# Interface edits in a minibinder against a LysR substrate-binding domain

## The target, the starting design and the site

The target is a LysR substrate-binding domain-containing protein from Pseudomonadota. In LysR-type transcription regulators, this domain typically senses a small-molecule effector.

Target sequence: MLLPKLTIFRQRYPDIRLELISESRFVNIIDERFDAGVRLGDEVDEGMVAVRITPDLEMVMVATPDHFLQYGFPQAPADLAGHPCIAYQFADGSLYQWELWQEGKAIKHRPQGQWVFSDSYMEAAAAKMGLGLAYVPEELVSDELERGILIQVLKPYSHRLAGLYLYYPHRNVSPALRVVIDALKT

Starting minibinder, 66 residues: SLEELLKEADSDYYKAIFSNIDGGEFTEEELEAISEIIEELKEYFYVNSYQEDGKLYAEIYNKKSQ

In silico complex, binder last:
Amino acid sequence: MLLPKLTIFRQRYPDIRLELISESRFVNIIDERFDAGVRLGDEVDEGMVAVRITPDLEMVMVATPDHFLQYGFPQAPADLAGHPCIAYQFADGSLYQWELWQEGKAIKHRPQGQWVFSDSYMEAAAAKMGLGLAYVPEELVSDELERGILIQVLKPYSHRLAGLYLYYPHRNVSPALRVVIDALKT
Amino acid sequence: SLEELLKEADSDYYKAIFSNIDGGEFTEEELEAISEIIEELKEYFYVNSYQEDGKLYAEIYNKKSQ
Repeated sequence: MLLPKLTIFRQRYPDIRLELISESRFVNIIDERFDAGVRLGDEVDEGMVAVRITPDLEMVMVATPDHFLQYGFPQAPADLAGHPCIAYQFADGSLYQWELWQEGKAIKHRPQGQWVFSDSYMEAAAAKMGLGLAYVPEELVSDELERGILIQVLKPYSHRLAGLYLYYPHRNVSPALRVVIDALKT
Repeated sequence: SLEELLKEADSDYYKAIFSNIDGGEFTEEELEAISEIIEELKEYFYVNSYQEDGKLYAEIYNKKSQ
């Protein structure tokens, strides 16, 4: 178990920042075998096709009860300062800035902490272990929310985000890629 | 379904990045601590590590994915 061992190390050596980045096995297979990409959102360069493969993501901000006992329960986005957060990293190395709504305006919070993943399942797993505050799709943590293992905060400020899209060039697709497209469409 | 596929996905590869919280160079004690955890991880994973720009990178491969 990689994540527990690294967590113990981080606790023992708090002056050392540790970032853990994972790669999605599914996305890597698609890129390697079909010369197609998977990404969040539907904005693509000219000459590319974007096909929706998941619905929009209902985002929830969650942590364990013990996290909130230690850092407090945020009542507004400004209260997120000082919370250790679990971040998501895109393929280009940039971090997802947490998109929220406040008083009819979009705002962004830059997550700060020691844990960075390129895999939402790892973000949810880290949150369940009490490693920090996470902003993840609800479907990954719905059971934990019902069971009280995770508590959702800032629900009125949370947003629905564009889901995953498959993208590829306009040119005729291979028969194999066509099968994948048809299997992945929602 | 896609949702079932994504939930069953497992990572074969991780990159761990160790850095000083202040952005400085590691002390000898800090490097020894990082080396100890890397050696412990090698019991379960294939690990390749290197230093670049004052950070230590560990490439971690799951042995069961071979």

Structures and binding effects in this section are computed, not measured, so whether any of these designs really binds is unknown.

The site centres on a target strand, I16 to E23, flanked by nonpolar helix residues such as the target's L6, F9, M122 and M129. Charged target residues, among them D15, R17 and R25, lie around it. In the starting model, binder strand 1 pairs with the target strand through backbone hydrogen bonds from K15, I17 and S19. Binder D12 forms a salt bridge with the target's R25, and binder helix 2 places A33, I34 and I37 against the target's F9. Each candidate below is compared with the template, the best design so far.

## D12F and I17M

The first candidate edits two positions in binder strand 1. D12 forms the salt bridge with the target's R25, while I17 shares a backbone-backbone hydrogen bond with the target's E19. The pair is predicted to impair binding, and the template stands. The model places neither new side chain reliably. A likely factor is charge, since phenylalanine cannot replace the aspartate's salt bridge.

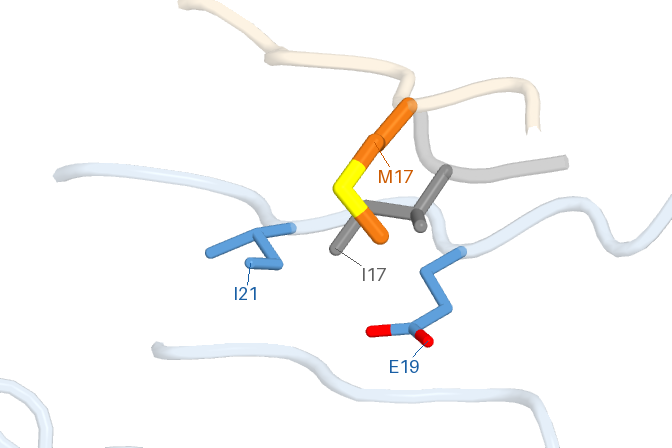
I17M, with the target's E19 and I21; the old side chain is gray, the new one orange and the target's residues blue. Dashes in these pictures mark polar contacts in a single prediction; some don't hold up in repeat predictions, and the text doesn't count them.

## S11T and D12F

D12F returns, now beside S11T in the loop before strand 1. The S11 side chain hydrogen-bonds to the backbone of the target's E23. This candidate is predicted to destabilize the complex and is set aside. The whole pose shifts: T11 now meets the target's R25, partly through a backbone-backbone hydrogen bond, and F12 rests on the target's S24. Again, the lost charge pairing with R25 is a plausible reason.

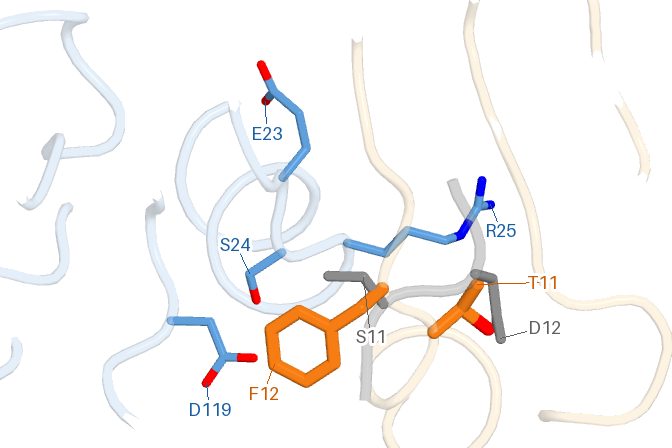
S11T and D12F, with the target's E23, S24, R25 and D119; the old binder is laid onto the new pose.

## I21R and F45E

I21, in the loop after strand 1, contacts the target's D15 through both its backbone and its side chain. F45, in a distant loop, has no steady target contact. The two edits together are predicted to diminish binding strongly, so the template is unchanged. Neither new residue is placed with confidence. Arginine puts a bulky charge where a nonpolar side chain sat, which may not suit this spot.

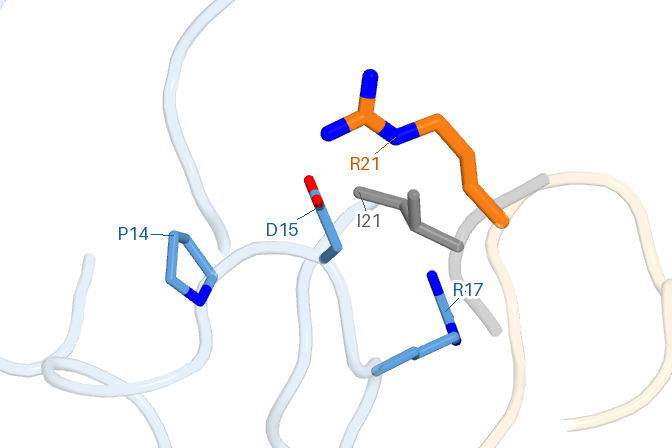
I21R, laid onto the earlier design's pose, with the target's P14, D15 and R17.

## S11H and K15V

This candidate alters S11, with its side-chain hydrogen bond to the backbone of E23 in the target, and K15, which makes a backbone-backbone hydrogen bond with the target's I21. It is predicted to destabilize the complex severely, and neither edit is kept. Both new residues lack a trustworthy position. Histidine is much larger than serine and may crowd the loop; the contacts do not show what K15V contributes.

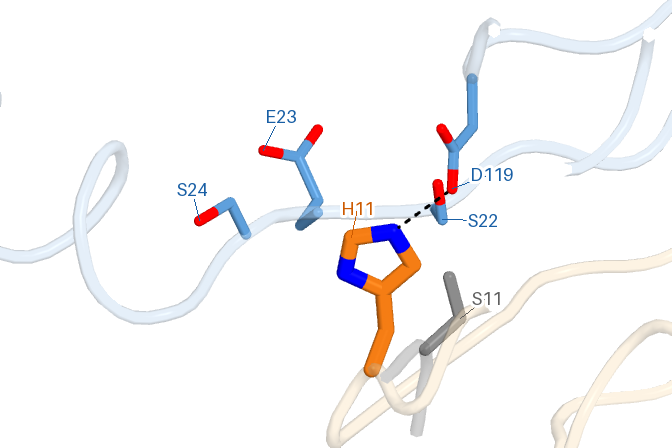
S11H, with the target's S22, E23, S24 and D119.

## D12K and Y13F

Here the aspartate facing the target's R25 becomes a lysine, and neighbouring Y13, which only grazes the target's I21, S22 and E23, loses its hydroxyl. Binding is predicted to be impaired, and the template carries on. The model settles on no clear placement for either residue. Lysine would bring a positive charge towards the positive R25, so repulsion is a reasonable inference.

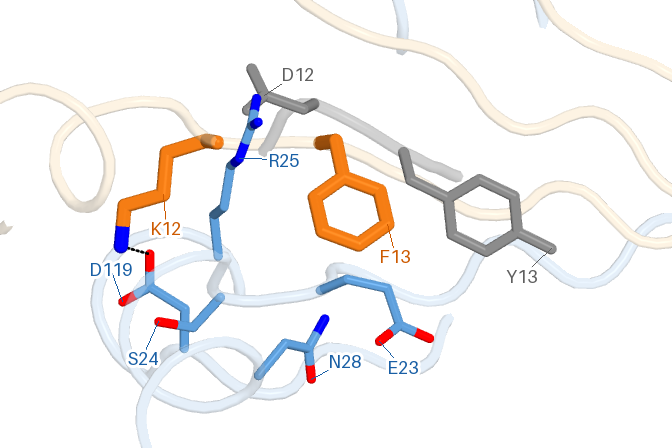
D12K and Y13F, with the target's E23, S24, R25, N28 and D119.

## I17T and I21M

I17 holds its backbone-backbone hydrogen bond with the target's E19, and I21 touches the target's D15. Together, I17T and I21M are predicted to improve binding, and both are carried forward. T17 keeps the backbone bond. M21 keeps its contacts with D15 and also reaches the target's R17, G113 and Q114. The longer, uncharged methionine probably covers more surface, though the pair was not separated.

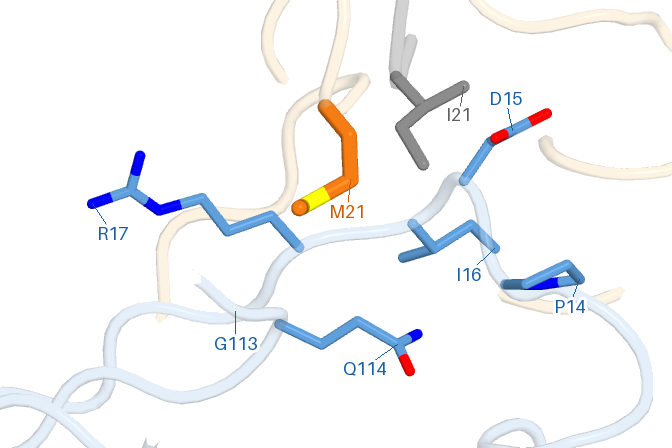
I21M, with the target's P14, D15, I16, R17, G113 and Q114.

## A9M and D12M

A9, near the end of binder helix 1, lightly touches the target's S24; D12 still pairs with the target's R25. Changing both to methionine is predicted to diminish binding by a wide margin, so the template keeps A9 and D12. Neither methionine has a dependable modelled position. An uncharged residue at 12 gives up the salt bridge, and the added bulk at 9 may also hurt.

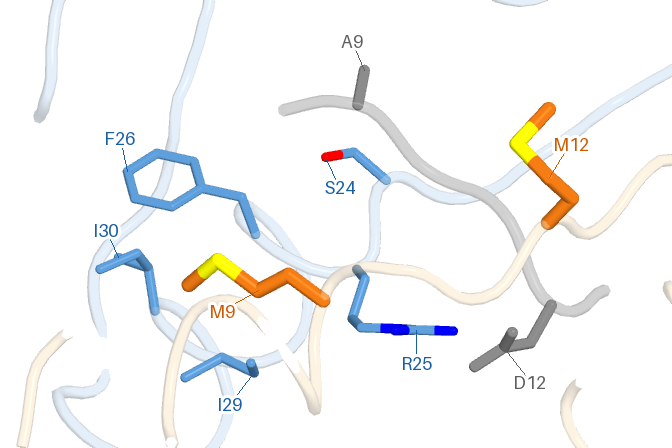
A9M and D12M, laid onto the earlier design's pose, with the target's S24, R25, F26, I29 and I30.

## L5I and E32D

L5 in binder helix 1 sits against the target's F26, whereas E32 in helix 2 has no steady contact. The candidate with L5I and E32D is predicted to stabilize the complex, and it becomes the template. The pose shifts, and I5 settles among the target's F117, M122, A126 and M129. Binder L2 and L6 now meet the target's L18 and L20. D32 still touches nothing steadily. A nonpolar side chain in a nonpolar pocket is the likely benefit.

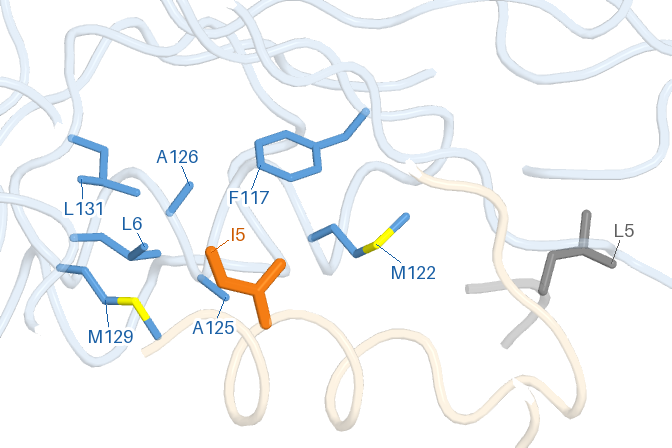
L5I, with the target's L6, F117, M122, A125, A126, M129 and L131; the old binder is laid onto the new pose.

## S19A and I60T

S19 ends the strand pairing with a backbone-backbone hydrogen bond to the target's R17, and I60 in binder strand 3 brushes the target's L20. Replacing them with alanine and threonine is predicted to impair binding heavily; the template remains. No reliable placement emerges for either. Since alanine can in principle make the same backbone bond, the contacts do not explain the size of the loss.

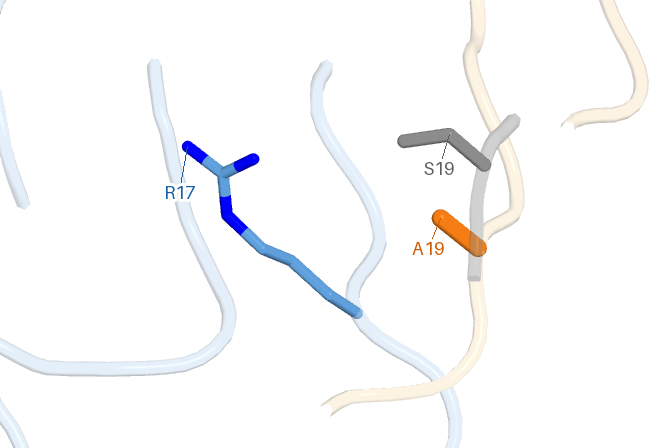
S19A, with the target's R17.

## I34Y and I37V

Both edits lie on binder helix 2, where I34 packs against the target's I16 and I37 against the target's F9. The combination is predicted to destabilize the complex greatly and is dropped. V37 still meets F9, but Y34 only skims it, and the pose moves. Binder helix 1 loses contacts, including that of I5 with the target's F117. The larger, more polar tyrosine may fit poorly here.

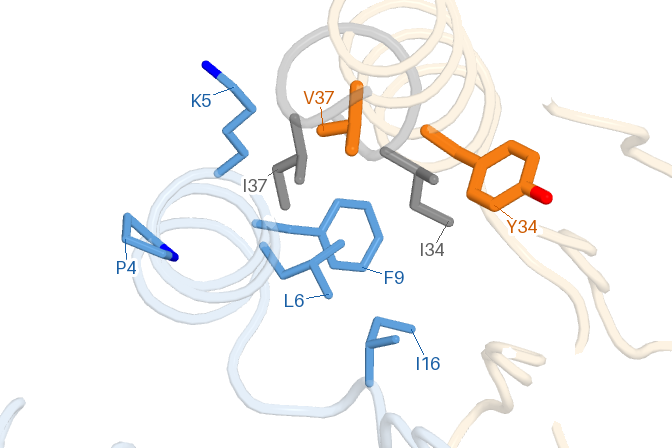
I34Y and I37V, with the target's P4, K5, L6, F9 and I16.

## F18Y and I34A

F18 in binder strand 1 covers the target's L18, and I34 again covers the target's I16. With F18Y and I34A, binding is predicted to fall sharply, leaving the template as it was. Y18 retains L18, but A34 gives up I16 and makes only slight contact with the target's F9. Alanine probably buries too little nonpolar surface, although the added hydroxyl at 18 could contribute.

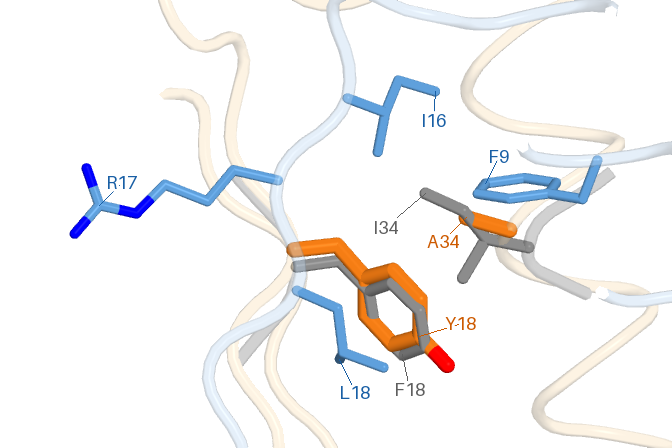
F18Y and I34A, with the target's F9, I16, R17 and L18.

## E30Q and I34M

E30 in helix 2 lies against the target's Y13 and I16, next to I34 on the same I16. This candidate is predicted to impair binding greatly, and both edits are discarded. Q30 loses Y13, while M34 keeps I16 and adds the target's F9. The pose shifts, however, and binder L2, E4 and I5 lose contacts with the target's L18, M129 and F117. That disturbance of helix 1 may outweigh the gain at 34.

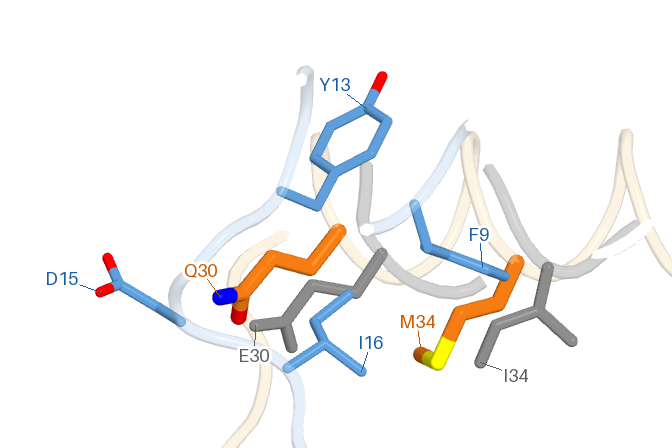
E30Q and I34M, with the target's F9, Y13, D15 and I16.

## E8A and S11A

E8 in helix 1 rests on the target's Y121 and A125, and the S11 side chain hydrogen-bonds to the backbone of the target's E23. Trimming both to alanine is predicted to boost binding, and both alanines enter the template. A8 keeps Y121, and A11 now sits on the target's S22. D12 gains a backbone-backbone hydrogen bond with E23 and a side-chain hydrogen bond to the backbone of R25. Smaller side chains may permit a closer fit, but the edits were tried only together.

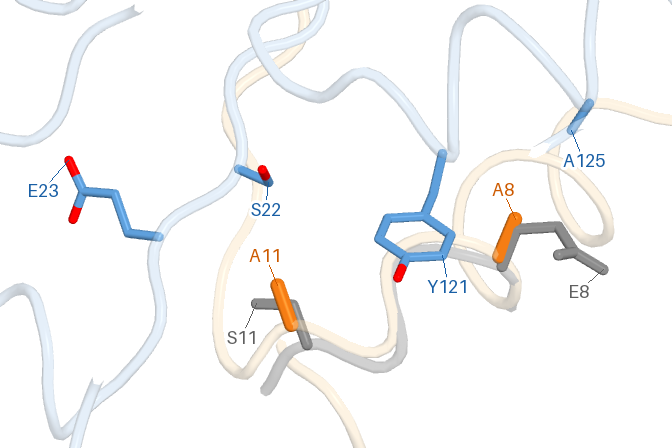
E8A and S11A, with the target's S22, E23, Y121 and A125.

## S1K and Y14W

S1, at the binder's start, skims the target's P4, L6 and M129; Y14 in strand 1 packs against the target's S22. Their change to lysine and tryptophan is predicted to leave binding essentially unaltered, and the template is retained. W14 keeps S22 and adds the target's L20, but D12 loses its hydrogen bonds to the target's E23 and R25. These changes may roughly cancel.

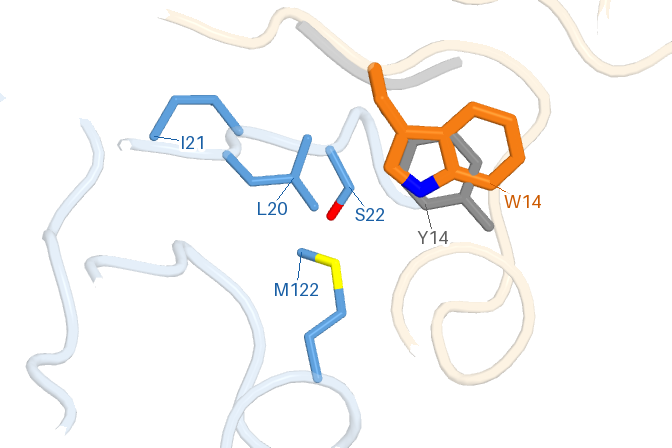
Y14W, with the target's L20, I21, S22 and M122.

## S19D and E29L

S19 has its backbone bond to the target's R17, and E29 in helix 2 lies against the target's Y13. The two edits are predicted to diminish binding, so neither is adopted. D19 keeps the backbone bond and adds a salt bridge with R17, while L29 hardly reaches Y13. Binder E36 and E40 also gain salt bridges with the target's K5. The contacts alone do not account for the loss.

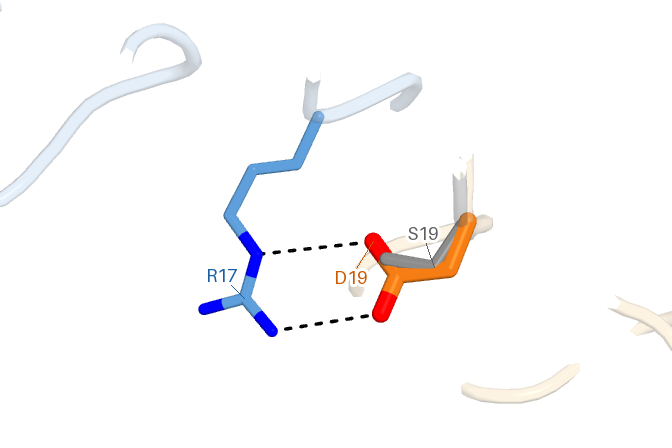
S19D, with the target's R17.

## L2V and M21H

L2 in helix 1 packs against the target's L6 and L18, and M21 covers the target's D15, R17 and Q114. Shortening the first and making the second polar is predicted to destabilize the complex badly; the template is untouched. The model is unsure where either new residue goes. Lost nonpolar surface is a likely common cause.

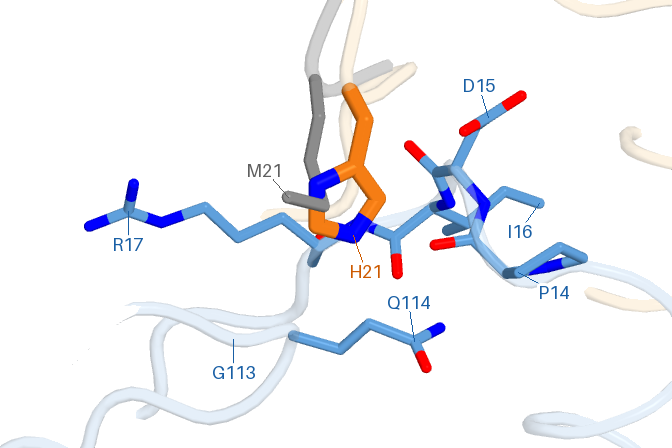
M21H, laid onto the earlier design's pose, with the target's P14, D15, I16, R17, G113 and Q114.

## I5M and Y14D

I5 fills the pocket formed by the target's F117, M122, A126 and M129, and Y14 again lies on the target's S22. This candidate is predicted to impair binding severely, and the template stays in place. Neither M5 nor D14 is confidently positioned. Aspartate replaces an aromatic ring with a small charge, which may cost contact, but the share due to each edit is unknown.

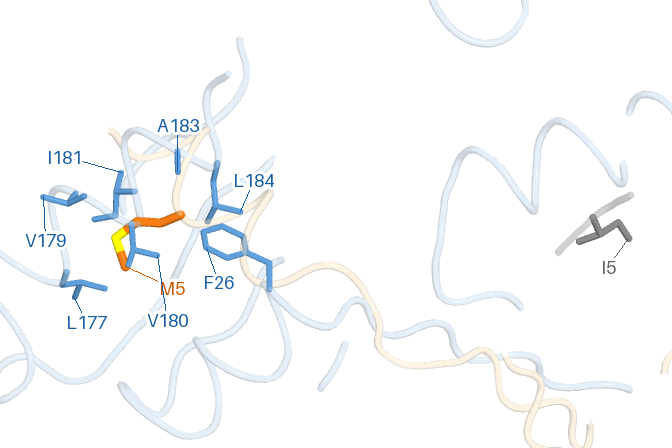
I5M, laid onto the earlier design's pose, with the target's F26, L177, V179, V180, I181, A183 and L184.

## The final design

The best design is the template set by E8A and S11A. It also carries I17T, I21M, L5I and E32D, and is predicted to bind far better than the starting design.

Final sequence: SLEEILKAADADYYKATFSNMDGGEFTEEELDAISEIIEELKEYFYVNSYQEDGKLYAEIYNKKSQ

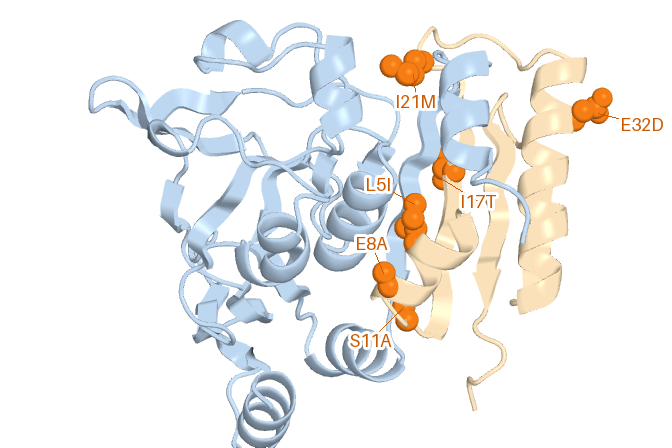
The whole final complex, with the target pale blue, the binder pale orange and the side chains that differ from the start shown as orange spheres.

## What this target wants from a binder

The predictions favor a binder strand paired with the target's I16 to E23, framed by two helices with nonpolar contact faces. Because the edits came in pairs, each lesson about a single position is provisional.

At position 12, they favor aspartate, which can engage the target's R25; phenylalanine, lysine and methionine all appear in weaker candidates. Position 11 seems to want a small residue: alanine belongs to a gain, threonine and histidine to losses. At 17, threonine is accepted and the backbone bond persists, whereas methionine came with a loss.

Position 21 favors methionine over the charged arginine or polar histidine. In helix 1, isoleucine at 5 suits the pocket around the target's M122 and M129, and leucine at 2 suits the target's L6 and L18. In helix 2, isoleucine at 34 is best left alone, since tyrosine, alanine and methionine all accompany large predicted losses. Position 14 tolerates tryptophan in place of tyrosine, but aspartate there came with a large loss.

The main things to avoid are a positive charge facing R25, polar or charged replacements at 21, and edits that pull helix 1 from its nonpolar contacts. Extra salt bridges are no guarantee either: S19D gained one with the target's R17, yet its candidate is still predicted to bind less well.